# Nanobody design against a RelE/ParE family toxin

The target was a type II toxin-antitoxin system RelE/ParE family toxin from an unclassified Psychrobacter.

Target sequence: MSFRLLISEQAEQDMIELAHWYESQQVGLGNRFIDELENTFKIIQNTPQIYVVVYRDVRRGLLRKFPVMVLYLIDNHTIQVIAIMHASRNPLRWQDRVDV

Starting nanobody, numbered sequentially along the chain: QVQLVESGGGLVQAGGSLRLSCAASGYTYSKLGMGWFRQAPGKEREGVAAMSSYSGRTLYADSVKGRFTISRDKGKNTVYLQMDSLKPEDTATYYCAAGLFSLDDDYYYQWGQGTQVTVSS

Every structure and binding outcome described here was predicted by computation, and none was measured.

## Y29N and S55D

Swapping Y29N in CDR1 and S55D in CDR2 was predicted to diminish binding sharply. The binder's Y29 had hydrogen-bonded to the target's E23 and N31 backbone, and S55 to the target's E12. The variant could not be placed reliably. Asparagine probably lacked the tyrosine's reach, while aspartate may have been repelled by E12.

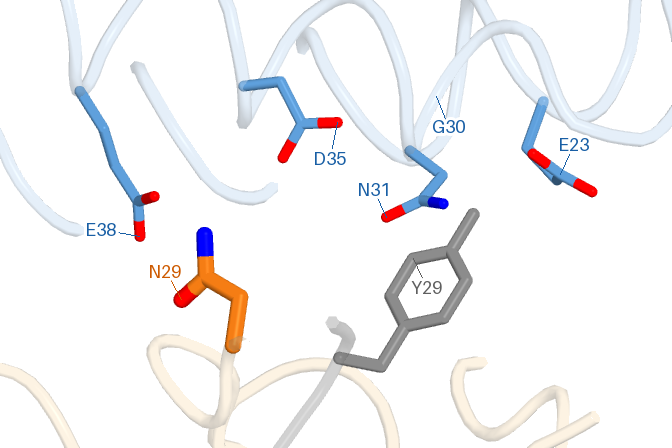
Y29N on the earlier pose near target E23, N31 and E38, with the old side chain gray, the new one orange and target residues blue. Throughout, dashed lines are the polar contacts of just the one model drawn; the text goes by what most predictions agree on, which may be fewer bonds.

## K31R and Y107K

With K31R in CDR1 and Y107K in CDR3, the design came out behind in the prediction. The binder's R31 kept the lysine's salt bridge to target E38, added one to D35 and lay against I34. However, K107 gave up the tyrosine's contacts with target I16, E17 and H20, and the pose shifted. Losing the ring may have outweighed the extra charge pairing.

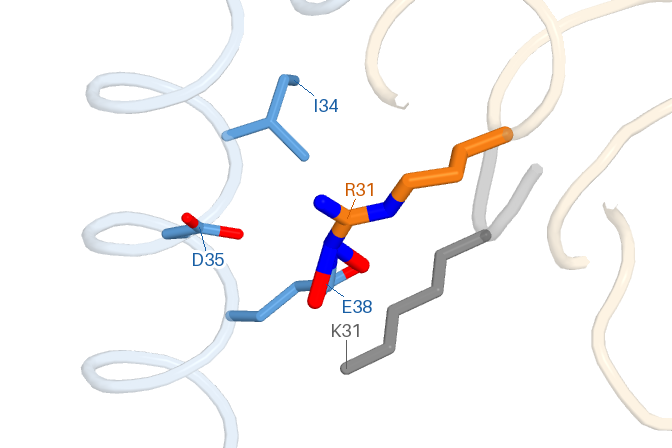
K31R beside the target's I34, D35 and E38.

## S52G and D106E

The pair S52G in CDR2 and D106E in CDR3 was predicted to diminish binding. Glycine removed the hydroxyl through which the binder's S52 had hydrogen-bonded to target E12. Either acid at binder position 106 only grazed target H20, so the missing hydrogen bond was the likelier cause.

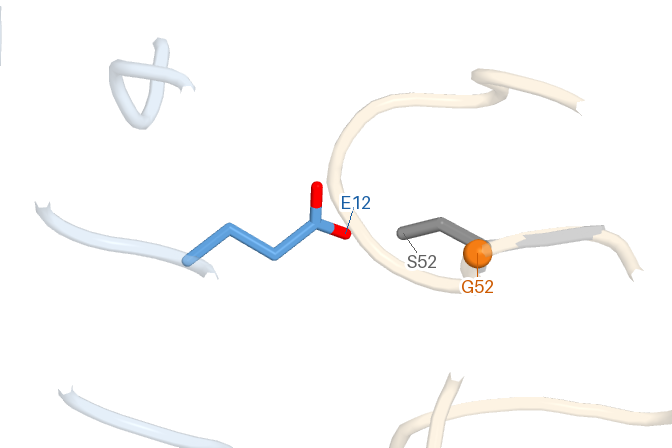
S52G beside the target's E12.

## Y107A and Y109Q

Replacing two CDR3 tyrosines, through Y107A and Y109Q, put the design far behind in the prediction. The binder's Y107 had covered target I16, E17 and H20, while Y109 had hydrogen-bonded to H20 and rested on E23. No dependable pose emerged, suggesting that this stretch of target helix needed at least some aromatic cover.

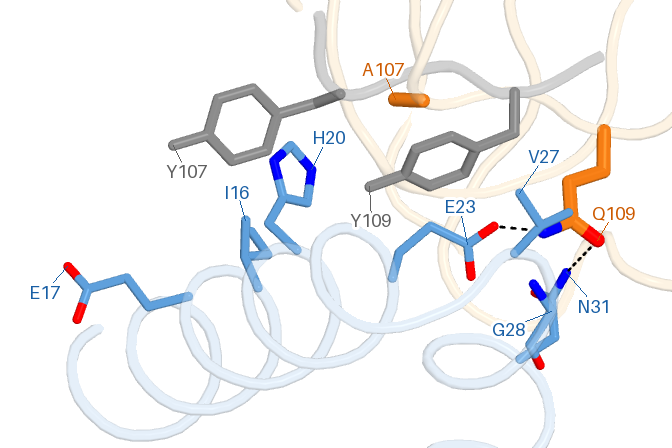
Y107A and Y109Q with target residues including I16, E17, H20 and E23.

## L32R and Y109F

Binding was predicted to diminish greatly with L32R in CDR1 and Y109F in CDR3. The binder's L32 had made a nonpolar contact with target I34, and the Y109 hydroxyl had bonded to target H20. The new complex was too uncertain to interpret. A charge against I34 and the loss of that hydroxyl were both plausible costs.

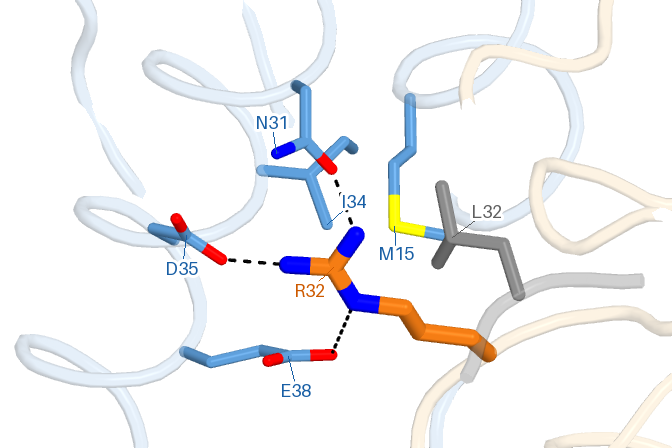
L32R among the target's M15, N31, I34, D35 and E38.

## Y29N and S55N

Combining Y29N with S55N left the design behind the baseline in the prediction. The binder's N55 preserved the hydrogen bond to target E12, but N29 lost the tyrosine's hold on target E23 and N31. This design differed from the first only at position 55 and fell less far, so a neutral amide appeared to suit the E12 neighborhood better than an acid.

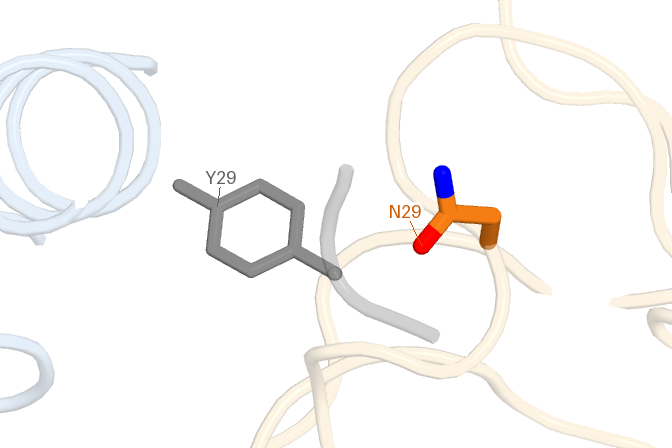
Y29N with the old binder laid onto the new pose, where no target residue is close enough to draw.

## L32Q and L100P

The design carrying L32Q in CDR1 and L100P in CDR3 came out far behind in the prediction. The binder's L32 had touched target I34, and L100 had nestled against target I16, A19 and H20. The variant had no trustworthy placement. Glutamine brought polarity to a greasy patch, and proline may have distorted CDR3.

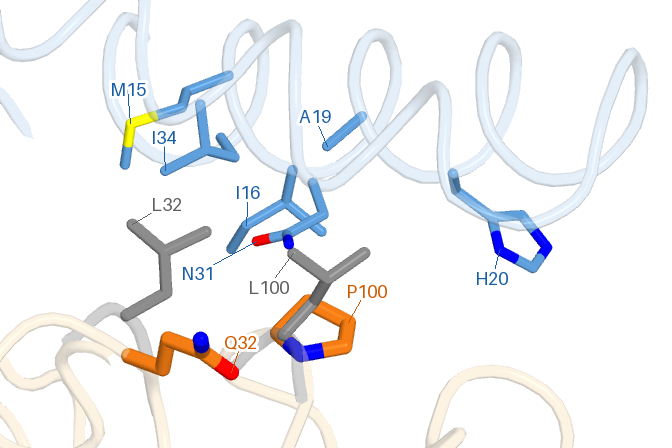
L32Q and L100P on the earlier pose, near target I16, A19, H20 and I34.

## Y54T and S55N

Two neighboring CDR2 swaps, Y54T and S55N, were predicted to diminish binding severely. The binder's Y54 had lain against target M15, E38 and F41 and hydrogen-bonded to E38. The model could not settle on a pose. Since N55 had kept its bond to target E12 in an earlier design, suspicion fell mainly on threonine, which was too short to replace the ring.

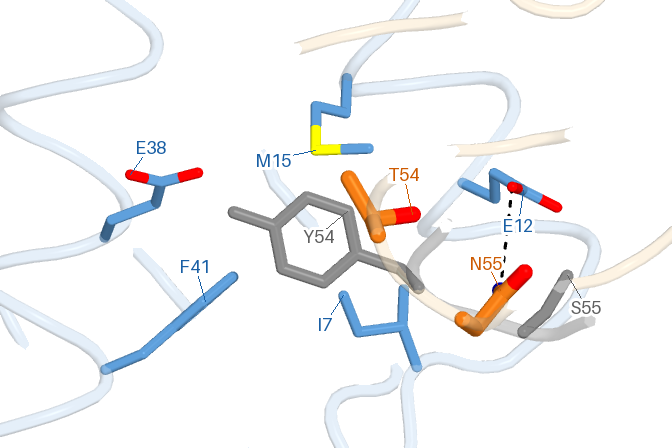
Y54T and S55N with the target's I7, E12, M15, E38 and F41.

## K31R and S55R

Introducing K31R and S55R was predicted to boost binding, and this design became the baseline. The binder's R31 formed salt bridges with target D35 and E38, hydrogen-bonded to N31 and touched I34. Where serine had simply bonded to target E12, R55 stretched along S8, E9 and E12, hydrogen-bonding to the I7 backbone and, through its own backbone, to E12.

The binder's Y54 also gained contacts with target I7 and E12, although R57 lost its salt bridge to target E9. Long, positive side chains plausibly suited this acidic surface, but neither swap was tested alone.

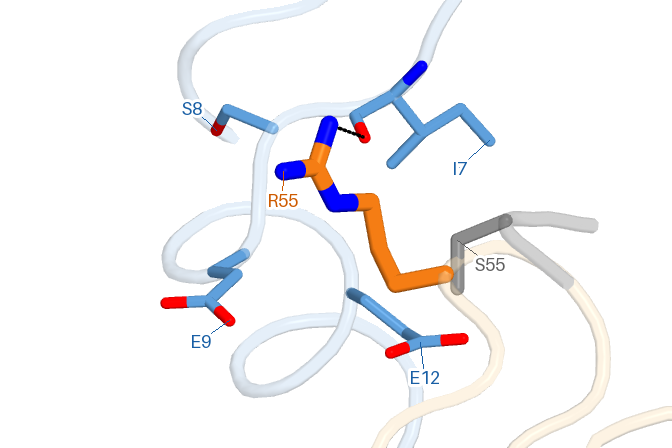
S55R beside the target's I7, S8, E9 and E12.

## S53L and Y107Q

Against the new baseline, S53L in CDR2 with Y107Q fell far behind in the prediction. The binder's S53 had only brushed target E12, and leucine found no lasting partner. Q107 lost the tyrosine's contacts with target I16, E17 and H20. The pose shifted and the binder's Y54 slipped off E12, so the disturbance extended beyond the swapped residues.

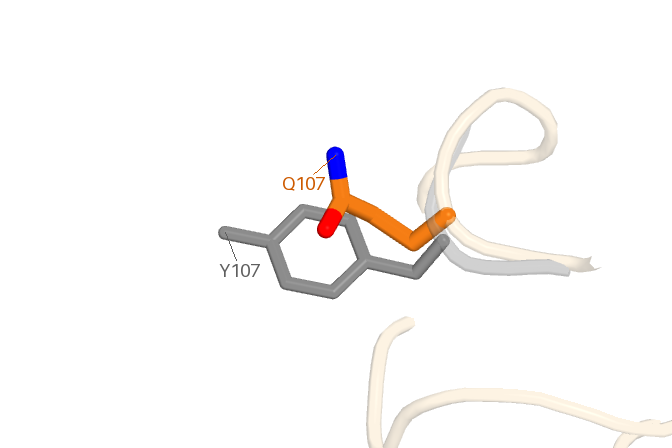
Y107Q with the old binder laid onto the new pose and no target residue within drawing range.

## L32Y and Y109I

A steep drop in binding was predicted for L32Y together with Y109I. In the baseline, the binder's L32 sat among target M15, I16 and I34, and Y109 leaned on target E23. The variant's position was left unresolved. Tyrosine may have been too bulky for the leucine's niche, and branched isoleucine may have been a poor substitute for a tyrosine ring.

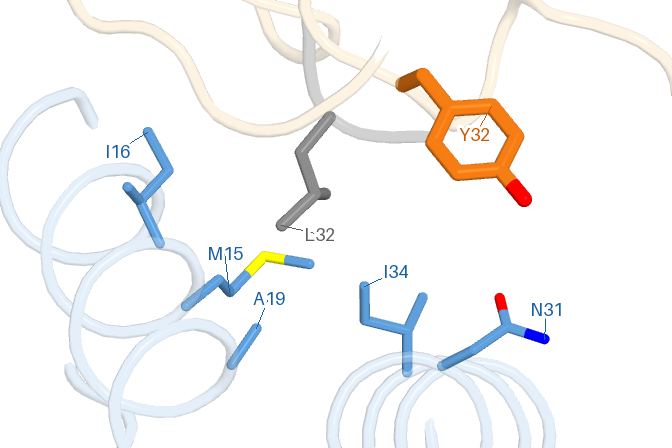
L32Y on the earlier pose, among target M15, I16, A19, N31 and I34.

## S53L and Y107K

When S53L was paired with Y107K, the design finished far behind in the prediction. The binder's L53 scarcely met target E12, much like the serine, while K107 failed to hold the tyrosine's contacts with target I16, E17 and H20. The pose moved, and the binder's R57 lost its salt bridge to E12. Lysine, like glutamine, seemed unable to stand in for a ring.

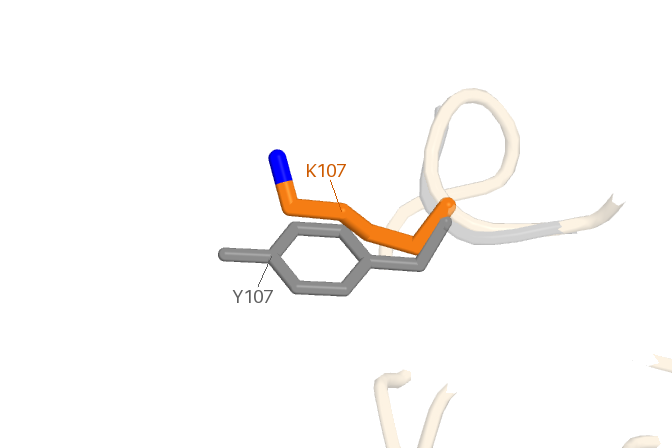
Y107K with the old binder laid onto the new pose, with no target residue near enough to show.

## Y27N and D104E

The swaps Y27N in CDR1 and D104E in CDR3 came out ahead in the prediction, and both entered the baseline. The binder's Y27 had hydrogen-bonded to target N31, whereas N27 had no consistent partner. Neither acid at binder position 104 engaged the target steadily. The contacts did not explain this gain.

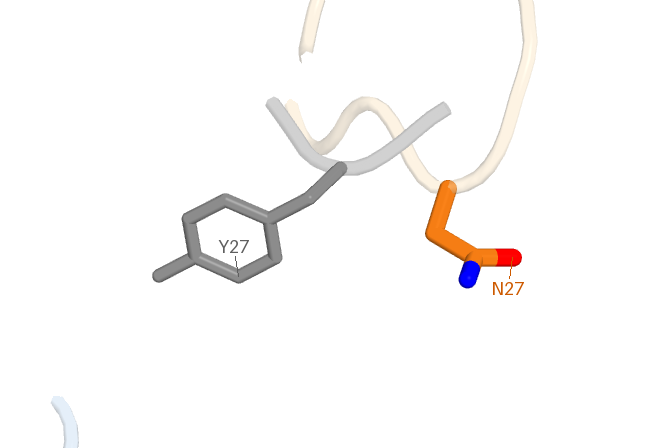
Y27N with the old binder laid onto the new pose and no target residue close enough to appear.

## S53T and Y107H

Together, S53T and Y107H were predicted to boost binding, and both were carried forward. The binder's T53 remained on the fringe of target E12. H107 kept the tyrosine's contact with target H20 but not with I16. Elsewhere, the binder's R57 reached target Q13 and the E9 backbone, and L100 traded its packing against target A19 and H20 for a backbone hydrogen bond to H20.

Unlike the earlier replacements at position 107, histidine retained an aromatic ring. That may have mattered, though its effect could not be separated from the threonine's.

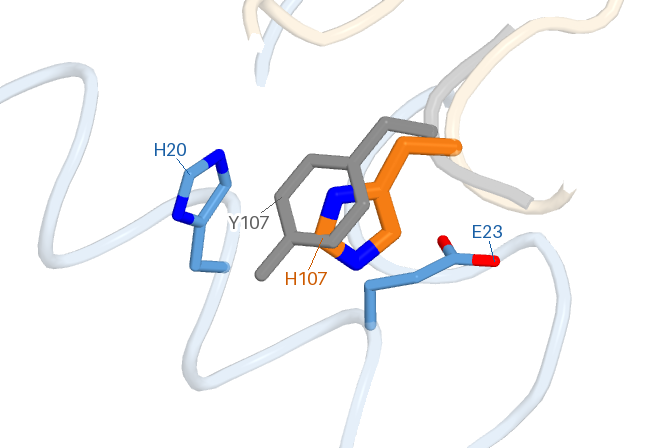
Y107H near the target's H20 and E23, with the old binder laid onto the new pose.

## S52I and Y54A

The prediction placed the design with S52I and Y54A far behind the updated baseline. The binder's I52 touched target E12 and I16 but could not make the serine's hydrogen bond to E12. A54 gave up the tyrosine's contact with target M15 and its bond to E38, and hardly reached I7 or E12. The added nonpolar contact apparently could not repay those losses.

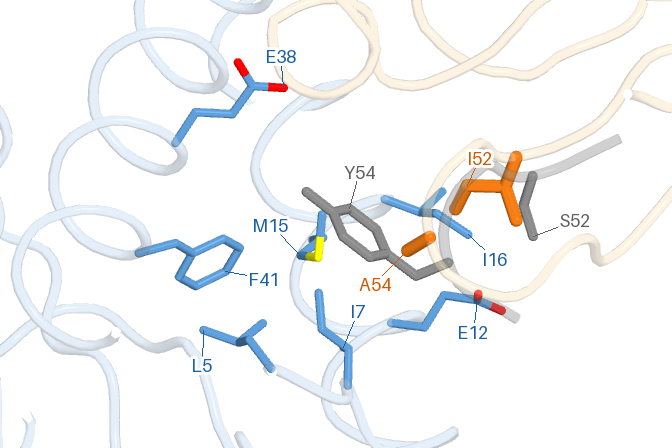
S52I and Y54A with target residues including I7, E12, M15, I16 and E38.

## Y29S and Y54L

Making Y29S and Y54L was predicted to diminish binding markedly. By this stage the binder's Y29 only skimmed target E38, as did the serine. L54 retained contact with target I7 and M15 but lost the tyrosine's hydrogen bonds to E12 and E38. This suggested that nonpolar bulk alone was insufficient at position 54.

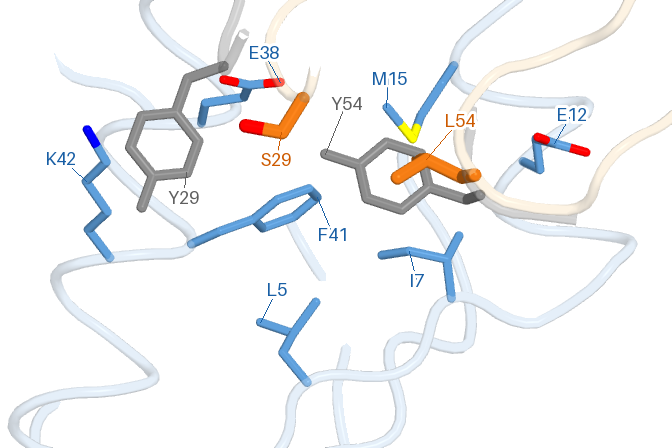
Y29S and Y54L with target residues including I7, E12, M15 and E38.

## S30F and T53L

With S30F in CDR1 and T53L, the design trailed far behind in the prediction. The binder's S30 had hydrogen-bonded to target D35 and, through its backbone, to E38. Phenylalanine exchanged those bonds for contact with target I34, probably a poor trade beside these acids. L53 remained marginal at target E12, but every design containing it had fared badly, so it may have shared the blame.

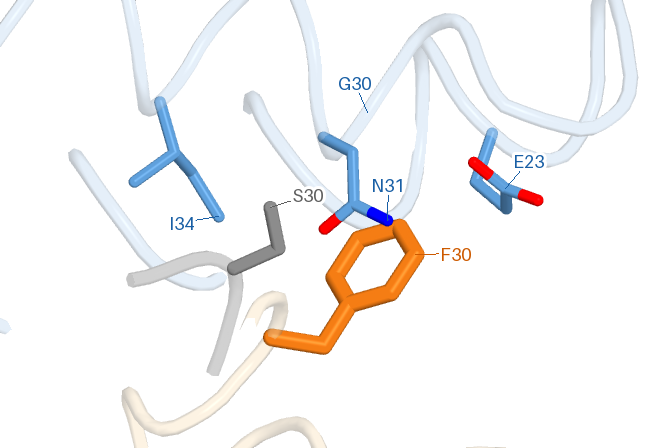
S30F near the target's E23, G30, N31 and I34, with the old binder laid onto the new pose.

## R31V and H107Q

Finally, R31V with H107Q was predicted to diminish binding heavily. The binder's R31 now made only glancing contact with target I34 and E38, while H107 rested against target H20. No credible pose was found. Removing a positive charge near an acidic patch and removing the ring at H20 could each have contributed.

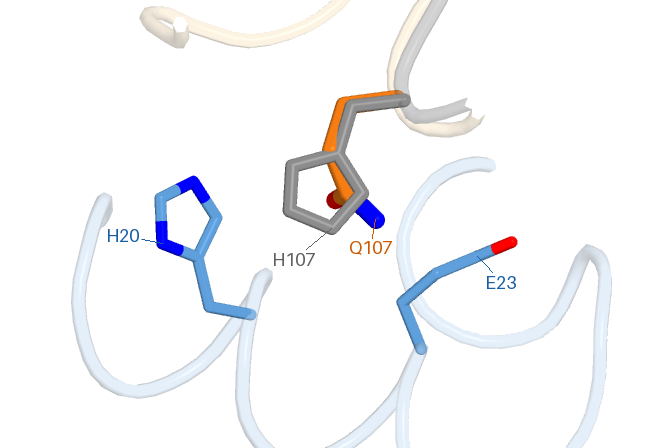
H107Q on the earlier pose, beside the target's H20 and E23.

## The final design and what the target wants

The best design carried Y27N, K31R, S53T, S55R, D104E and Y107H. It came out far ahead of the starting nanobody in the prediction, with a confidently modelled interface.

Final sequence: QVQLVESGGGLVQAGGSLRLSCAASGNTYSRLGMGWFRQAPGKEREGVAAMSTYRGRTLYADSVKGRFTISRDKGKNTVYLQMDSLKPEDTATYYCAAGLFSLEDDHYYQWGQGTQVTVSS

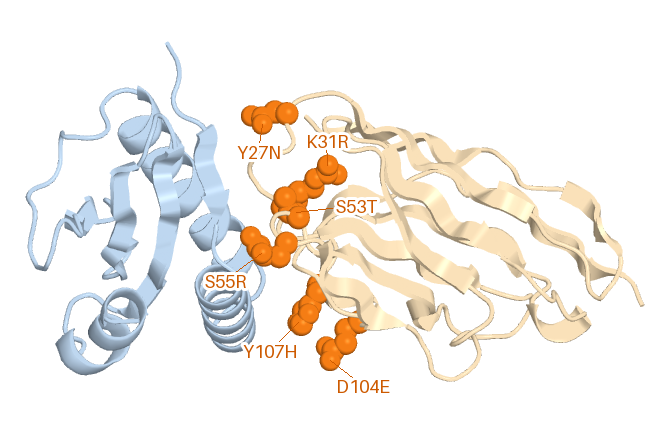
The final complex, with the target pale blue, the binder pale orange and the side chains that differ from the start as orange spheres.

Because swaps always came in pairs, the preferences at individual positions were inferences. Around the target's E12, the predictions favored a CDR2 rich in hydrogen-bond donors: a small hydroxyl at binder position 52 and arginines at 55 and 57. They also favored tyrosine at 54, which combined nonpolar contact with target I7 and M15 with a hydrogen bond to E38.

In CDR1, the predictions favored leucine at 32 against target M15, I16 and I34, and serine at 30 beside target D35 and E38. Arginine at 31 and tyrosine at 29 remained in the best design, though their direct contacts had faded. In CDR3, the favored arrangement had L100 against target E23 and G30, F101 on I16, an aromatic ring at 107 on H20, and Y109 against N31. The backbones of L100 and F101 also hydrogen-bonded to target H20.

The predictions went against designs with an acid at binder position 55, leucine at 53, a polar or larger residue at 32, or proline at 100. They likewise disfavored those that removed the hydroxyl at 30 or 52, the tyrosine at 29, 54 or 109, or the ring at 107.